The target is a nucleotidyltransferase substrate binding protein from Megasphaera.

Target sequence: MKTIDLFSQGLNDFSSLQKEDLSNVFILHGIVHWFMDEFDLGQQVFRDYLSESNPSLAISLTPKELILDAYERHLFVDESVWLSMLKDRYRPDCTEPVEEKVQRITRYYVPAFESMIEALEN

Starting nanobody, numbered sequentially along the chain: QVQLVESGGGLVQAGGSLRLSCAASGITVSNYIMAWYRQDPGKQRALVARITPFGLITYDDSVKGRFTISRDNAKNTVHLQMNSLKPEDTAVYYCNARRYGSRRNYWGQGTQVTVSS

Computed backbone of the complex, before any changes:
Amino acid sequence: MKTIDLFSQGLNDFSSLQKEDLSNVFILHGIVHWFMDEFDLGQQVFRDYLSESNPSLAISLTPKELILDAYERHLFVDESVWLSMLKDRYRPDCTEPVEEKVQRITRYYVPAFESMIEALEN
Amino acid sequence: QVQLVESGGGLVQAGGSLRLSCAASGITVSNYIMAWYRQDPGKQRALVARITPFGLITYDDSVKGRFTISRDNAKNTVHLQMNSLKPEDTAVYYCNARRYGSRRNYWGQGTQVTVSS
Repeated sequence: MKTIDLFSQGLNDFSSLQKEDLSNVFILHGIVHWFMDEFDLGQQVFRDYLSESNPSLAISLTPKELILDAYERHLFVDESVWLSMLKDRYRPDCTEPVEEKVQRITRYYVPAFESMIEALEN
Repeated sequence: QVQLVESGGGLVQAGGSLRLSCAASGITVSNYIMAWYRQDPGKQRALVARITPFGLITYDDSVKGRFTISRDNAKNTVHLQMNSLKPEDTAVYYCNARRYGSRRNYWGQGTQVTVSS
């Protein structure tokens, strides 16, 4: 199964999850964990895409460099949002309430994931 | 079994308005990528408007500012409000539903929109 298929399934799964009771703190932590997995899949989609033309480069790029390369290739629209995701994935603010993280995920990151899928399917 | 039923098409004078409706059964419209396509004789179906489960909306450039796609989750329907209609908007309009990463598309029967000068 291709990485892009797993990423797409992740969005389908989340569309059902967002209907759960968001006052439940375990659901909120589940959404944050989902985001981390989905972001990692998105990074792997970028790396797989680059590997088709430049496997050596695909192996050598850091996560940030990979996002910048994917942006240059028009694989997504909003570079600043993807860089914000990178910070949340690798250097999360442990003092931030989980509710604020979930709000940022649903308001900004999920639409960015949708935009990436749209760009890749066209 | 999935069924999409379009309604609201018809004959209207240029500058007029129509509201298309797509009633869905067998799926929940809020979980699907919902879209309106148009088909001109002898051509492939072309995207007019799309709304995703998370609210991302896309319009063809020729209708932007004139058409509005919306979703009514309680009635499990999707609408296309068509304002400032032009004769070139004349076509059969289709409702479409799909999931992310799926090649399976569900289509309605289509509804004719005719705009006279």

Every structure and outcome here is a computational prediction, with no lab measurement behind it.

## Round 1: S30T + L56Y

The nanobody's Ser30, in CDR1, hydrogen bonds to target Lys19, while Leu56, in CDR2, rests against target Glu114. Changing both underperforms in silico, so the starting design remains the incumbent. The variant has no reliable placement on the target. Tyrosine may be too bulky at 56, but the threonine could also be responsible.

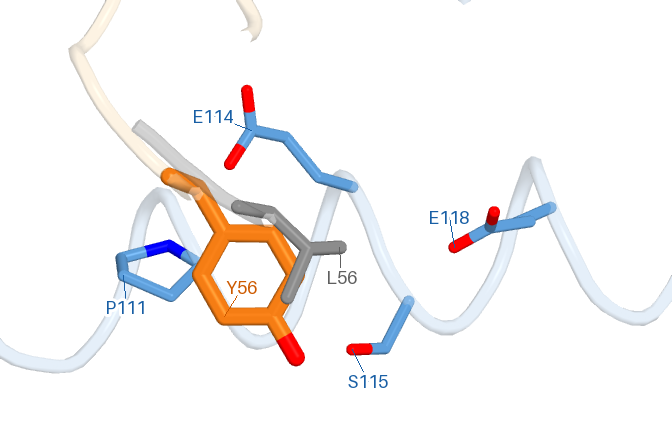
L56Y near target Pro111, Glu114, Ser115 and Glu118, with the old side chain gray, the new one orange and target residues blue. Only one of the repeated predictions is pictured each time, with dashes for its possible hydrogen bonds; the description keeps to bonds found in a majority of the models.

## Round 2: N31Q + R50K

Asn31 in CDR1 hydrogen bonds to target Lys19, and Arg50 in CDR2 forms a salt bridge with target Glu118. The pair of changes is predicted to improve binding and becomes the incumbent.

Lys50 keeps the salt bridge, while the longer Gln31 lies against target Ser16. The nanobody's Tyr100 gains contact with target Ile117, though Ser30 loses target Lys19 and Phe54 loses target Gln18. The hydrogen bonds to Lys19 therefore seem dispensable, but neither change can be credited alone.

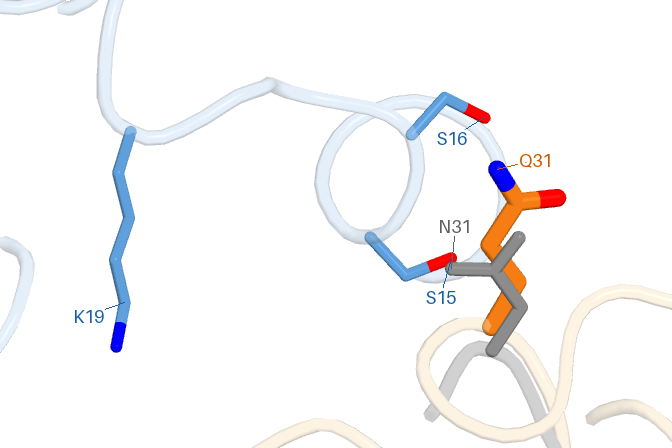
N31Q with target Ser15, Ser16 and Lys19.

## Round 3: Q31S + L56I

Gln31 contacts target Ser16, and Leu56 lies against target Glu114 and Glu118. This variant is predicted to impair binding and is dropped. Ser31 restores a hydrogen bond to target Lys19, while Ile56 touches target Pro111 and Glu114 but not Glu118. The lost packing may outweigh a hydrogen bond at the edge of the site.

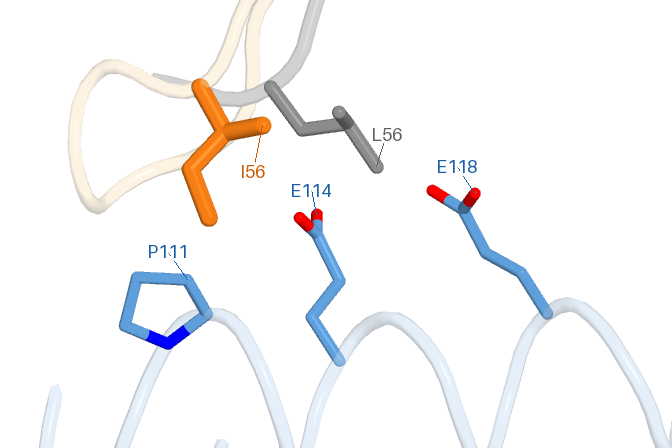
L56I with target Pro111, Glu114 and Glu118.

## Round 4: T52Y + L56I

Thr52 in CDR2 touches and hydrogen bonds to target Glu114, and Leu56 contacts target Glu114 and Glu118. Together the changes are predicted to destabilize the complex severely, and the incumbent stands. No dependable pose emerges. Since Ile56 still allowed one in round 3, the likelier cause is a large ring replacing a small hydrogen-bonding side chain at 52.

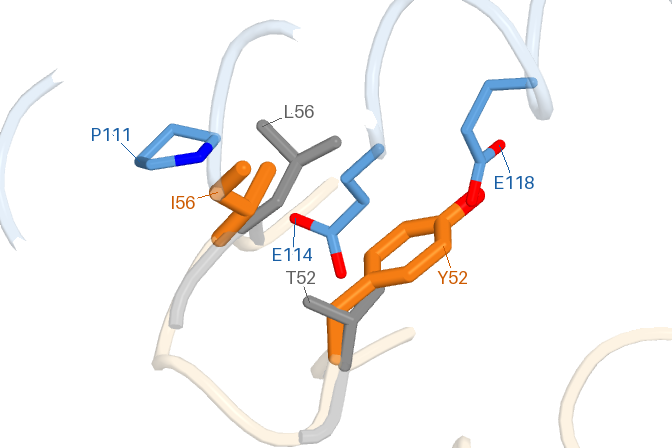
T52Y and L56I laid onto the earlier design's pose, with target Pro111, Glu114 and Glu118.

## Round 5: P53L

Pro53 in CDR2 sits against target Ser15. Leucine here outperforms the incumbent in silico and is carried forward.

Leu53 keeps the Ser15 contact and adds a backbone hydrogen bond to target Glu114. Proline has no backbone NH to donate, so replacing it plausibly gives the carboxylate an extra partner. Over in CDR3, Tyr100 now touches target Glu118 and Glu121 and hydrogen bonds to Glu118, which may also contribute.

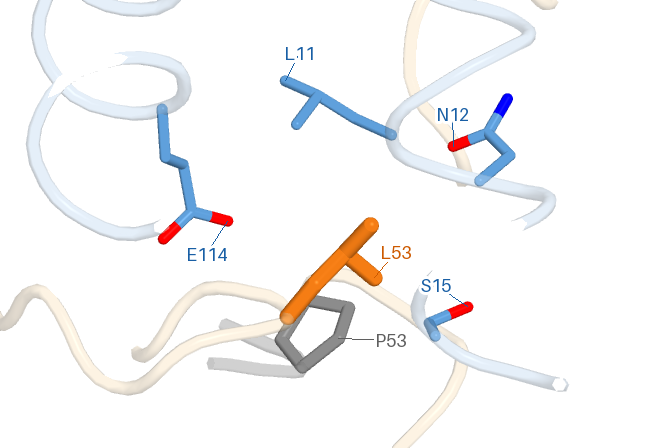
P53L with target Leu11, Asn12, Ser15 and Glu114.

## Round 6: Q31S + L56I

In the Leu53 background, Gln31 contacts target Ser15 and Ser16, and Leu56 contacts target Glu114 and Ser115. Predicted binding is essentially unchanged, so the incumbent stays. Ile56 keeps both contacts, Ser31 only grazes the target, and the nanobody's Thr28 picks up a hydrogen bond to target Lys19. The contrast with round 3 suggests that this pair's cost depends on the surrounding loop.

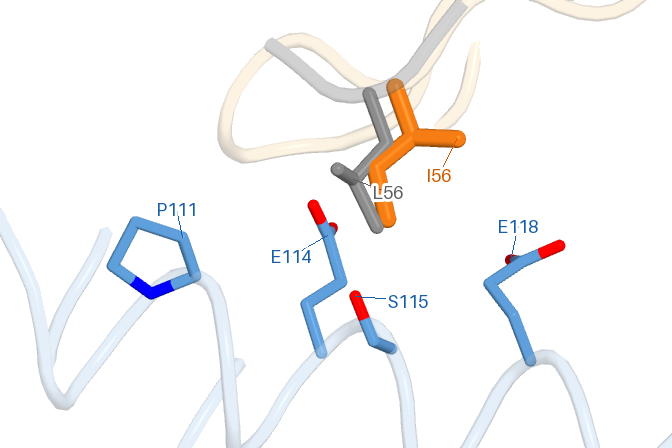
L56I with target Pro111, Glu114, Ser115 and Glu118.

## Round 7: K50R + T52L

Lys50 pairs with target Glu118, while Thr52 hydrogen bonds to target Glu114 and touches both glutamates. The variant underperforms badly in silico and is set aside. Its position on the target is uncertain. Arginine at 50 made the salt bridge in the starting design, so suspicion falls on Leu52, which puts a larger, nonpolar group where a hydroxyl met a carboxylate.

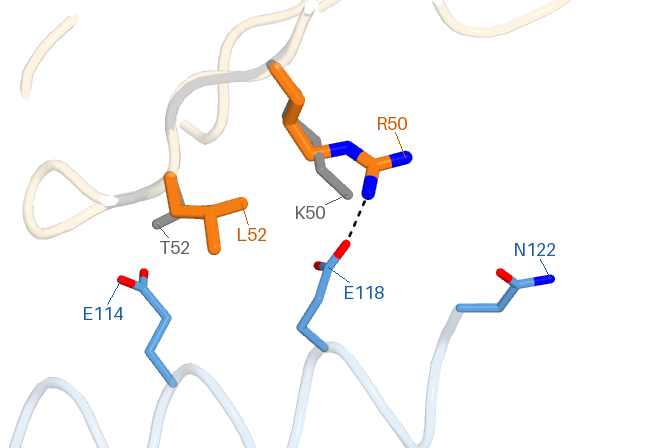
K50R and T52L with target Glu114, Glu118 and Asn122.

## Round 8: T28S + L56I

Thr28 in CDR1 has no consistent target contact, and Leu56 touches target Glu114 and Ser115. The changes make no clear difference in silico and are not kept. Ser28 brushes target Lys19 and Ile56 keeps leucine's contacts, although Leu53 loses target Ser15. Both positions appear to tolerate these conservative swaps.

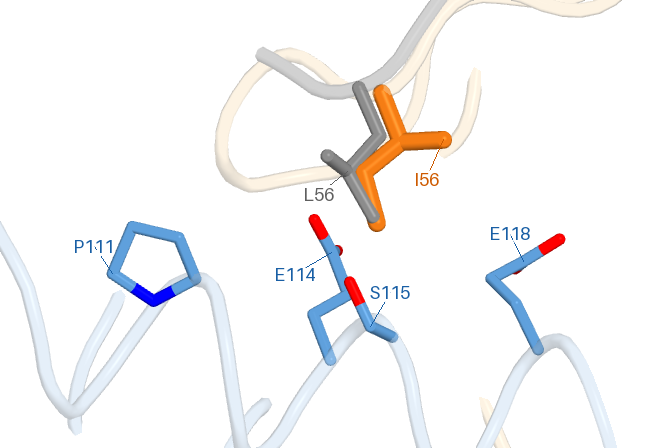
L56I beside target Pro111, Glu114, Ser115 and Glu118.

## Round 9: L53I + F54V

Leu53 contacts target Ser15, and its CDR2 neighbor Phe54 nestles among target Leu11, Phe14, Ser15, Val110 and Glu114. Both make backbone hydrogen bonds to Glu114. A large loss of binding is predicted, and the incumbent holds. The variant cannot be placed with confidence. Valine is probably too short to fill the ring's space, and two adjacent beta-branched residues may also strain the loop.

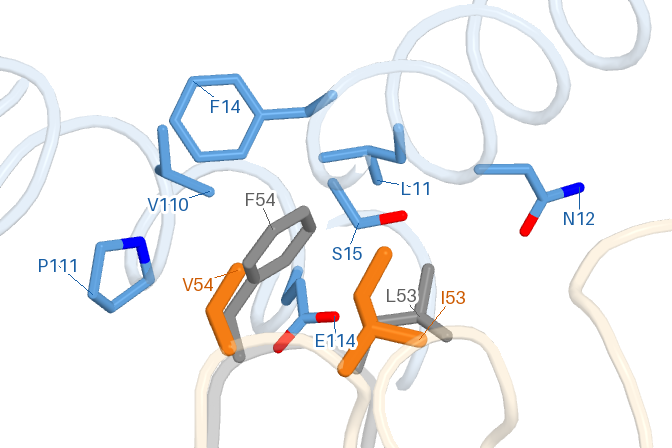
L53I and F54V with target Leu11, Phe14, Ser15, Val110 and Glu114.

## Round 10: L53R + G101M

Leu53 touches target Ser15 and bonds to target Glu114 through its backbone, while Gly101 in CDR3 only skims target Ser8 and Glu121. This combination is predicted to impair binding heavily and is discarded. With no trustworthy pose, the cause is open: arginine may fit poorly at 53, or CDR3 may need glycine's small size and flexibility.

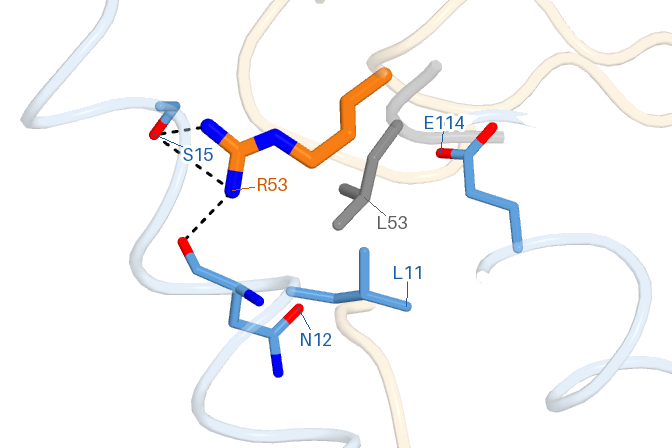
L53R with target Leu11, Asn12, Ser15 and Glu114.

## Round 11: Y100W

Tyr100 contacts target Ser8, Leu11, Glu114, Ile117, Glu118 and Glu121. It hydrogen bonds to both Glu114 and Glu118, and through its backbone to target Asn12. Tryptophan underperforms in silico, so tyrosine stays.

Trp100 keeps all of these except the hydrogen bond to Glu118, and Gln31 loses target Ser16. Tyrosine's hydroxyl may simply be better placed between the two glutamates than the indole NH.

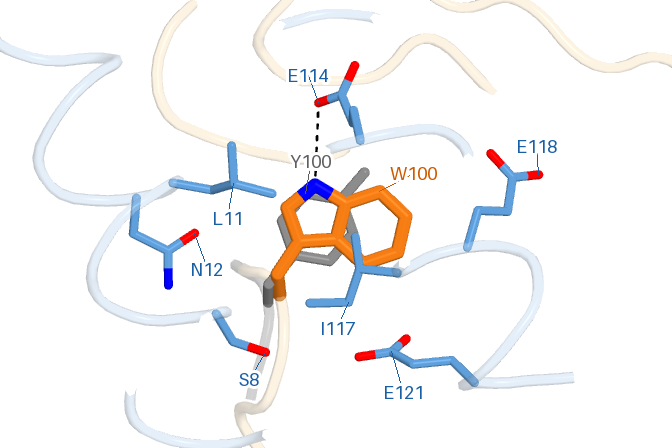
Y100W with target Ser8, Leu11, Asn12, Glu114, Ile117, Glu118 and Glu121.

## Round 12: L56I + R104Q

Leu56 lies against target Glu114 and Ser115, and Arg104 in CDR3 has no regular contact with the target. The pair is predicted to stabilize the complex and becomes the incumbent.

Ile56 touches the same two residues, and Gln104 also makes no lasting contact, so the contacts do not explain the gain. Earlier variants with L56I brought no benefit, which hints at an indirect effect of R104Q, but neither change is tested alone.

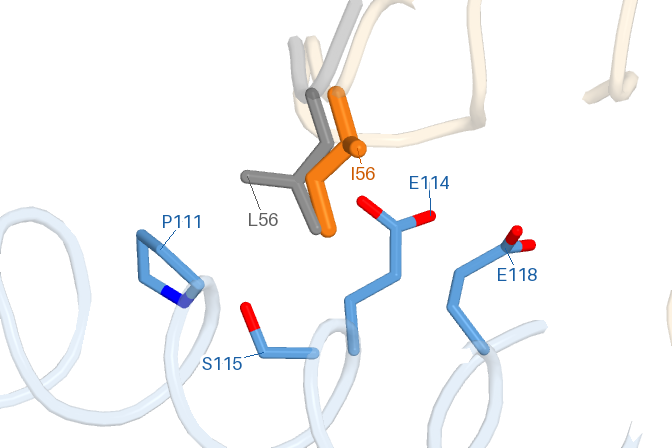
L56I next to target Pro111, Glu114, Ser115 and Glu118.

## Round 13: K50R + F54D

Lys50 makes the salt bridge to target Glu118, and Phe54 covers the patch around target Leu11, Phe14 and Val110. The variant is predicted to destabilize the complex greatly and is not kept. No convincing binding mode is found. Aspartate is the likelier problem, since it would bring a negative charge into a hydrophobic patch beside target Glu114.

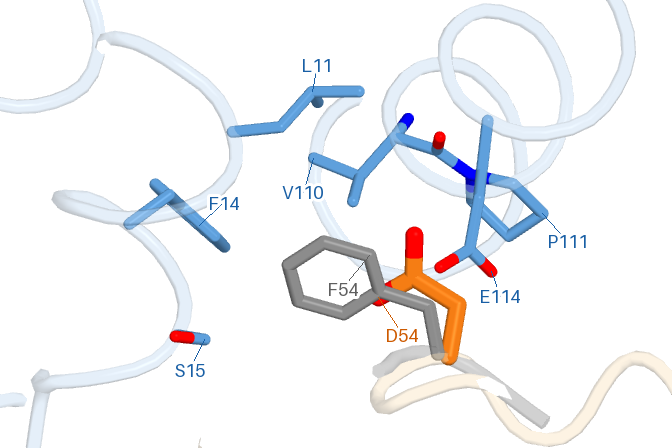
F54D laid onto the earlier design's pose, with target Leu11, Phe14, Val110 and Glu114.

## Round 14: R99L + Y100K

Arg99 in CDR3 lies against target Asn12 and hydrogen bonds to its backbone, while Tyr100 reaches from target Ser8 and Leu11 across to the glutamates. Replacing both underperforms by a wide margin in silico, leaving the incumbent in place. The modelled pose is unreliable. Leucine lacks arginine's hydrogen bond donors, and lysine, despite its complementary charge, probably cannot replace a flat ring.

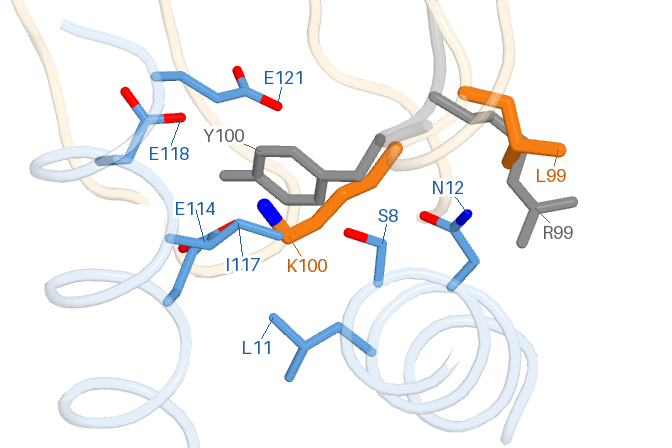
R99L and Y100K laid onto the earlier design's pose, with target Ser8, Leu11, Asn12, Glu114, Ile117 and Glu118.

## Round 15: Q31S + L53K

Gln31 touches target Ser16, and Leu53 touches target Ser15 while its backbone bonds to target Glu114. These changes are predicted to impair binding sharply and are dropped. The variant finds no settled pose. Ser31 was tolerated in round 6, which points to Lys53 and suggests, with round 10, that a long charged side chain suits this spot poorly.

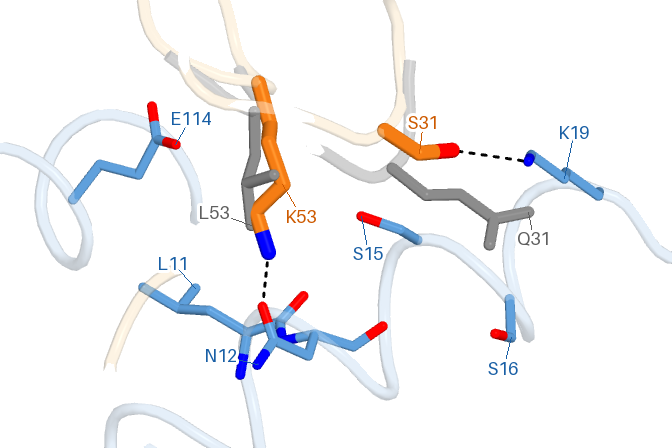
Q31S and L53K with target Asn12, Ser15, Ser16, Lys19 and Glu114.

## Round 16: F54L + G101P

Phe54 sits against target Leu11, Phe14 and Val110, and Gly101 makes only glancing contact with target Ser8 and Glu121. In silico the variant falls far below the incumbent, which stays. Its placement is doubtful. Leucine may underfill the patch, and proline may distort the backbone next to Tyr100, but the two effects cannot be separated.

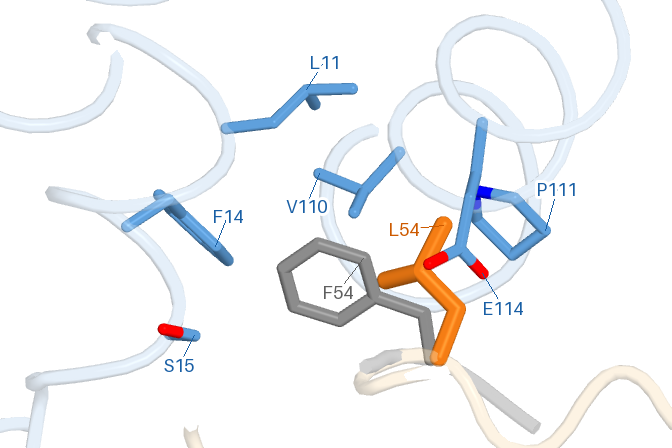
F54L laid onto the earlier design's pose, with target Leu11, Phe14, Ser15, Val110 and Glu114.

## Round 17: F54M

Phe54 contacts target Leu11, Phe14, Ser15, Val110 and Glu114, with a backbone hydrogen bond to the last. Methionine is predicted to destabilize the complex substantially, so phenylalanine stays.

Met54 keeps the backbone bond and touches target Val110, Pro111 and Glu114, but loses Leu11, Phe14 and Ser15. Gln31 also loses target Ser16, and Tyr100 no longer rests against target Glu118. This single change suggests that hydrophobicity is not enough at 54, and that the ring's shape is needed to span the patch.

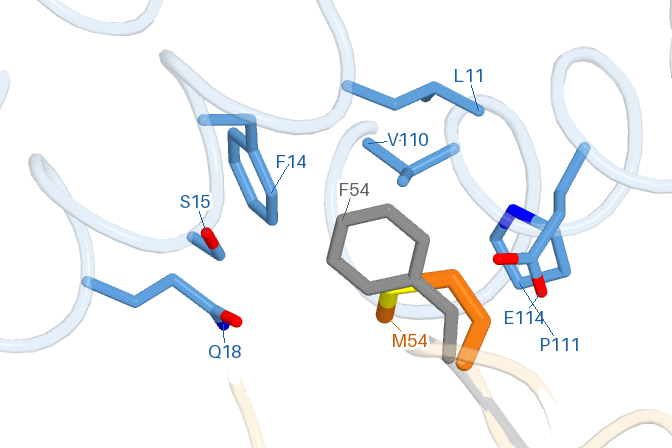
F54M with target Leu11, Phe14, Ser15, Val110, Pro111 and Glu114.

## Round 18: Y100W

This change returns in the Ile56 and Gln104 background, where Tyr100 still hydrogen bonds to target Glu114 and Glu118. It underperforms in silico, this time by a large margin, and is not kept.

Trp100 again loses only the Glu118 hydrogen bond. CDR2 also shifts: Leu53, Phe54 and Ile56 gain target Asn12, Gln18 and Pro111 respectively, while Thr52 loses target Glu118 and Ile56 loses target Ser115. The larger ring may be nudging the whole interface.

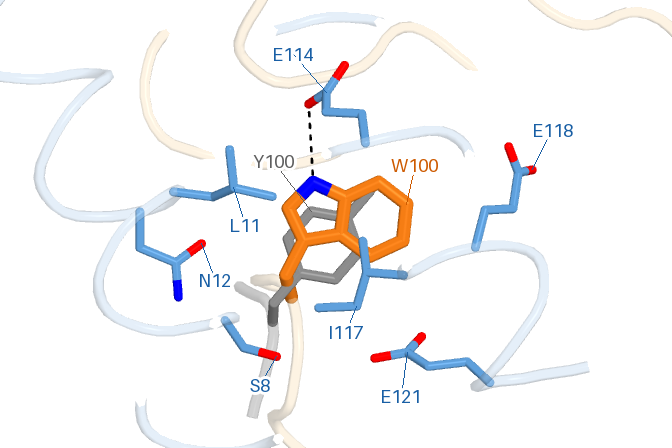
Y100W among target Ser8, Leu11, Asn12, Glu114, Ile117, Glu118 and Glu121.

## Round 19: S30R + Y100R

Ser30 just brushes target Ser15, while Tyr100 contacts target Leu11, Ile117 and the nearby glutamates. The two arginines are predicted to impair binding severely, and the incumbent remains. No credible pose results. As in round 14, positive charge seems a poor substitute for the ring at 100, though Arg30 may share the blame.

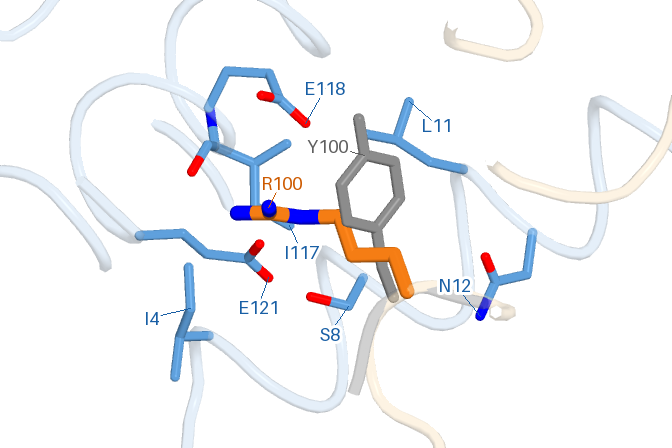
Y100R laid onto the earlier design's pose, with target Ser8, Leu11, Asn12, Ile117, Glu118 and Glu121.

## The final design

The best design is the one from round 12, carrying N31Q + R50K + P53L + L56I + R104Q. It far outperforms the starting nanobody in silico, and its interface is predicted with confidence.

Final sequence: QVQLVESGGGLVQAGGSLRLSCAASGITVSQYIMAWYRQDPGKQRALVAKITLFGIITYDDSVKGRFTISRDNAKNTVHLQMNSLKPEDTAVYYCNARRYGSRQNYWGQGTQVTVSS

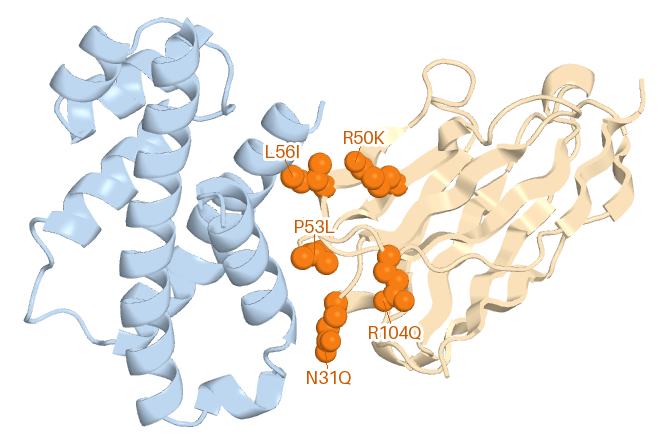
The final complex, with the target pale blue, the nanobody pale orange and the side chains that differ from the start as orange spheres.

## What this target wants from a binder

The predictions favor two aromatic anchors on the target's helical surface. The binder's Phe54 spans target Leu11, Phe14 and Val110, while Tyr100 lies against target Leu11 and Ile117 and hydrogen bonds to Glu114 and Glu118. Even methionine at 54 or tryptophan at 100 is predicted to weaken binding.

Around these anchors, the models favor well-placed partners for the target's glutamates. Glu114 takes hydrogen bonds from the binder's small, polar Thr52 and from the backbone at 53 and 54, with leucine preferred over proline at 53. Glu118 pairs with binder Lys50 and Glu121 with binder Arg98, while binder Arg99 holds target Asn12. Position 56 accepts leucine or isoleucine, and CDR1, where Gln31 meets target Ser16, seems more forgiving.

Beyond replacing either ring, the things to avoid are bulk at 52, long charged side chains at 53 and larger residues at Gly101, though these warnings all rest on paired changes. Despite the acidic surface, no variant that puts a positive charge at 53 or 100 is predicted to improve binding.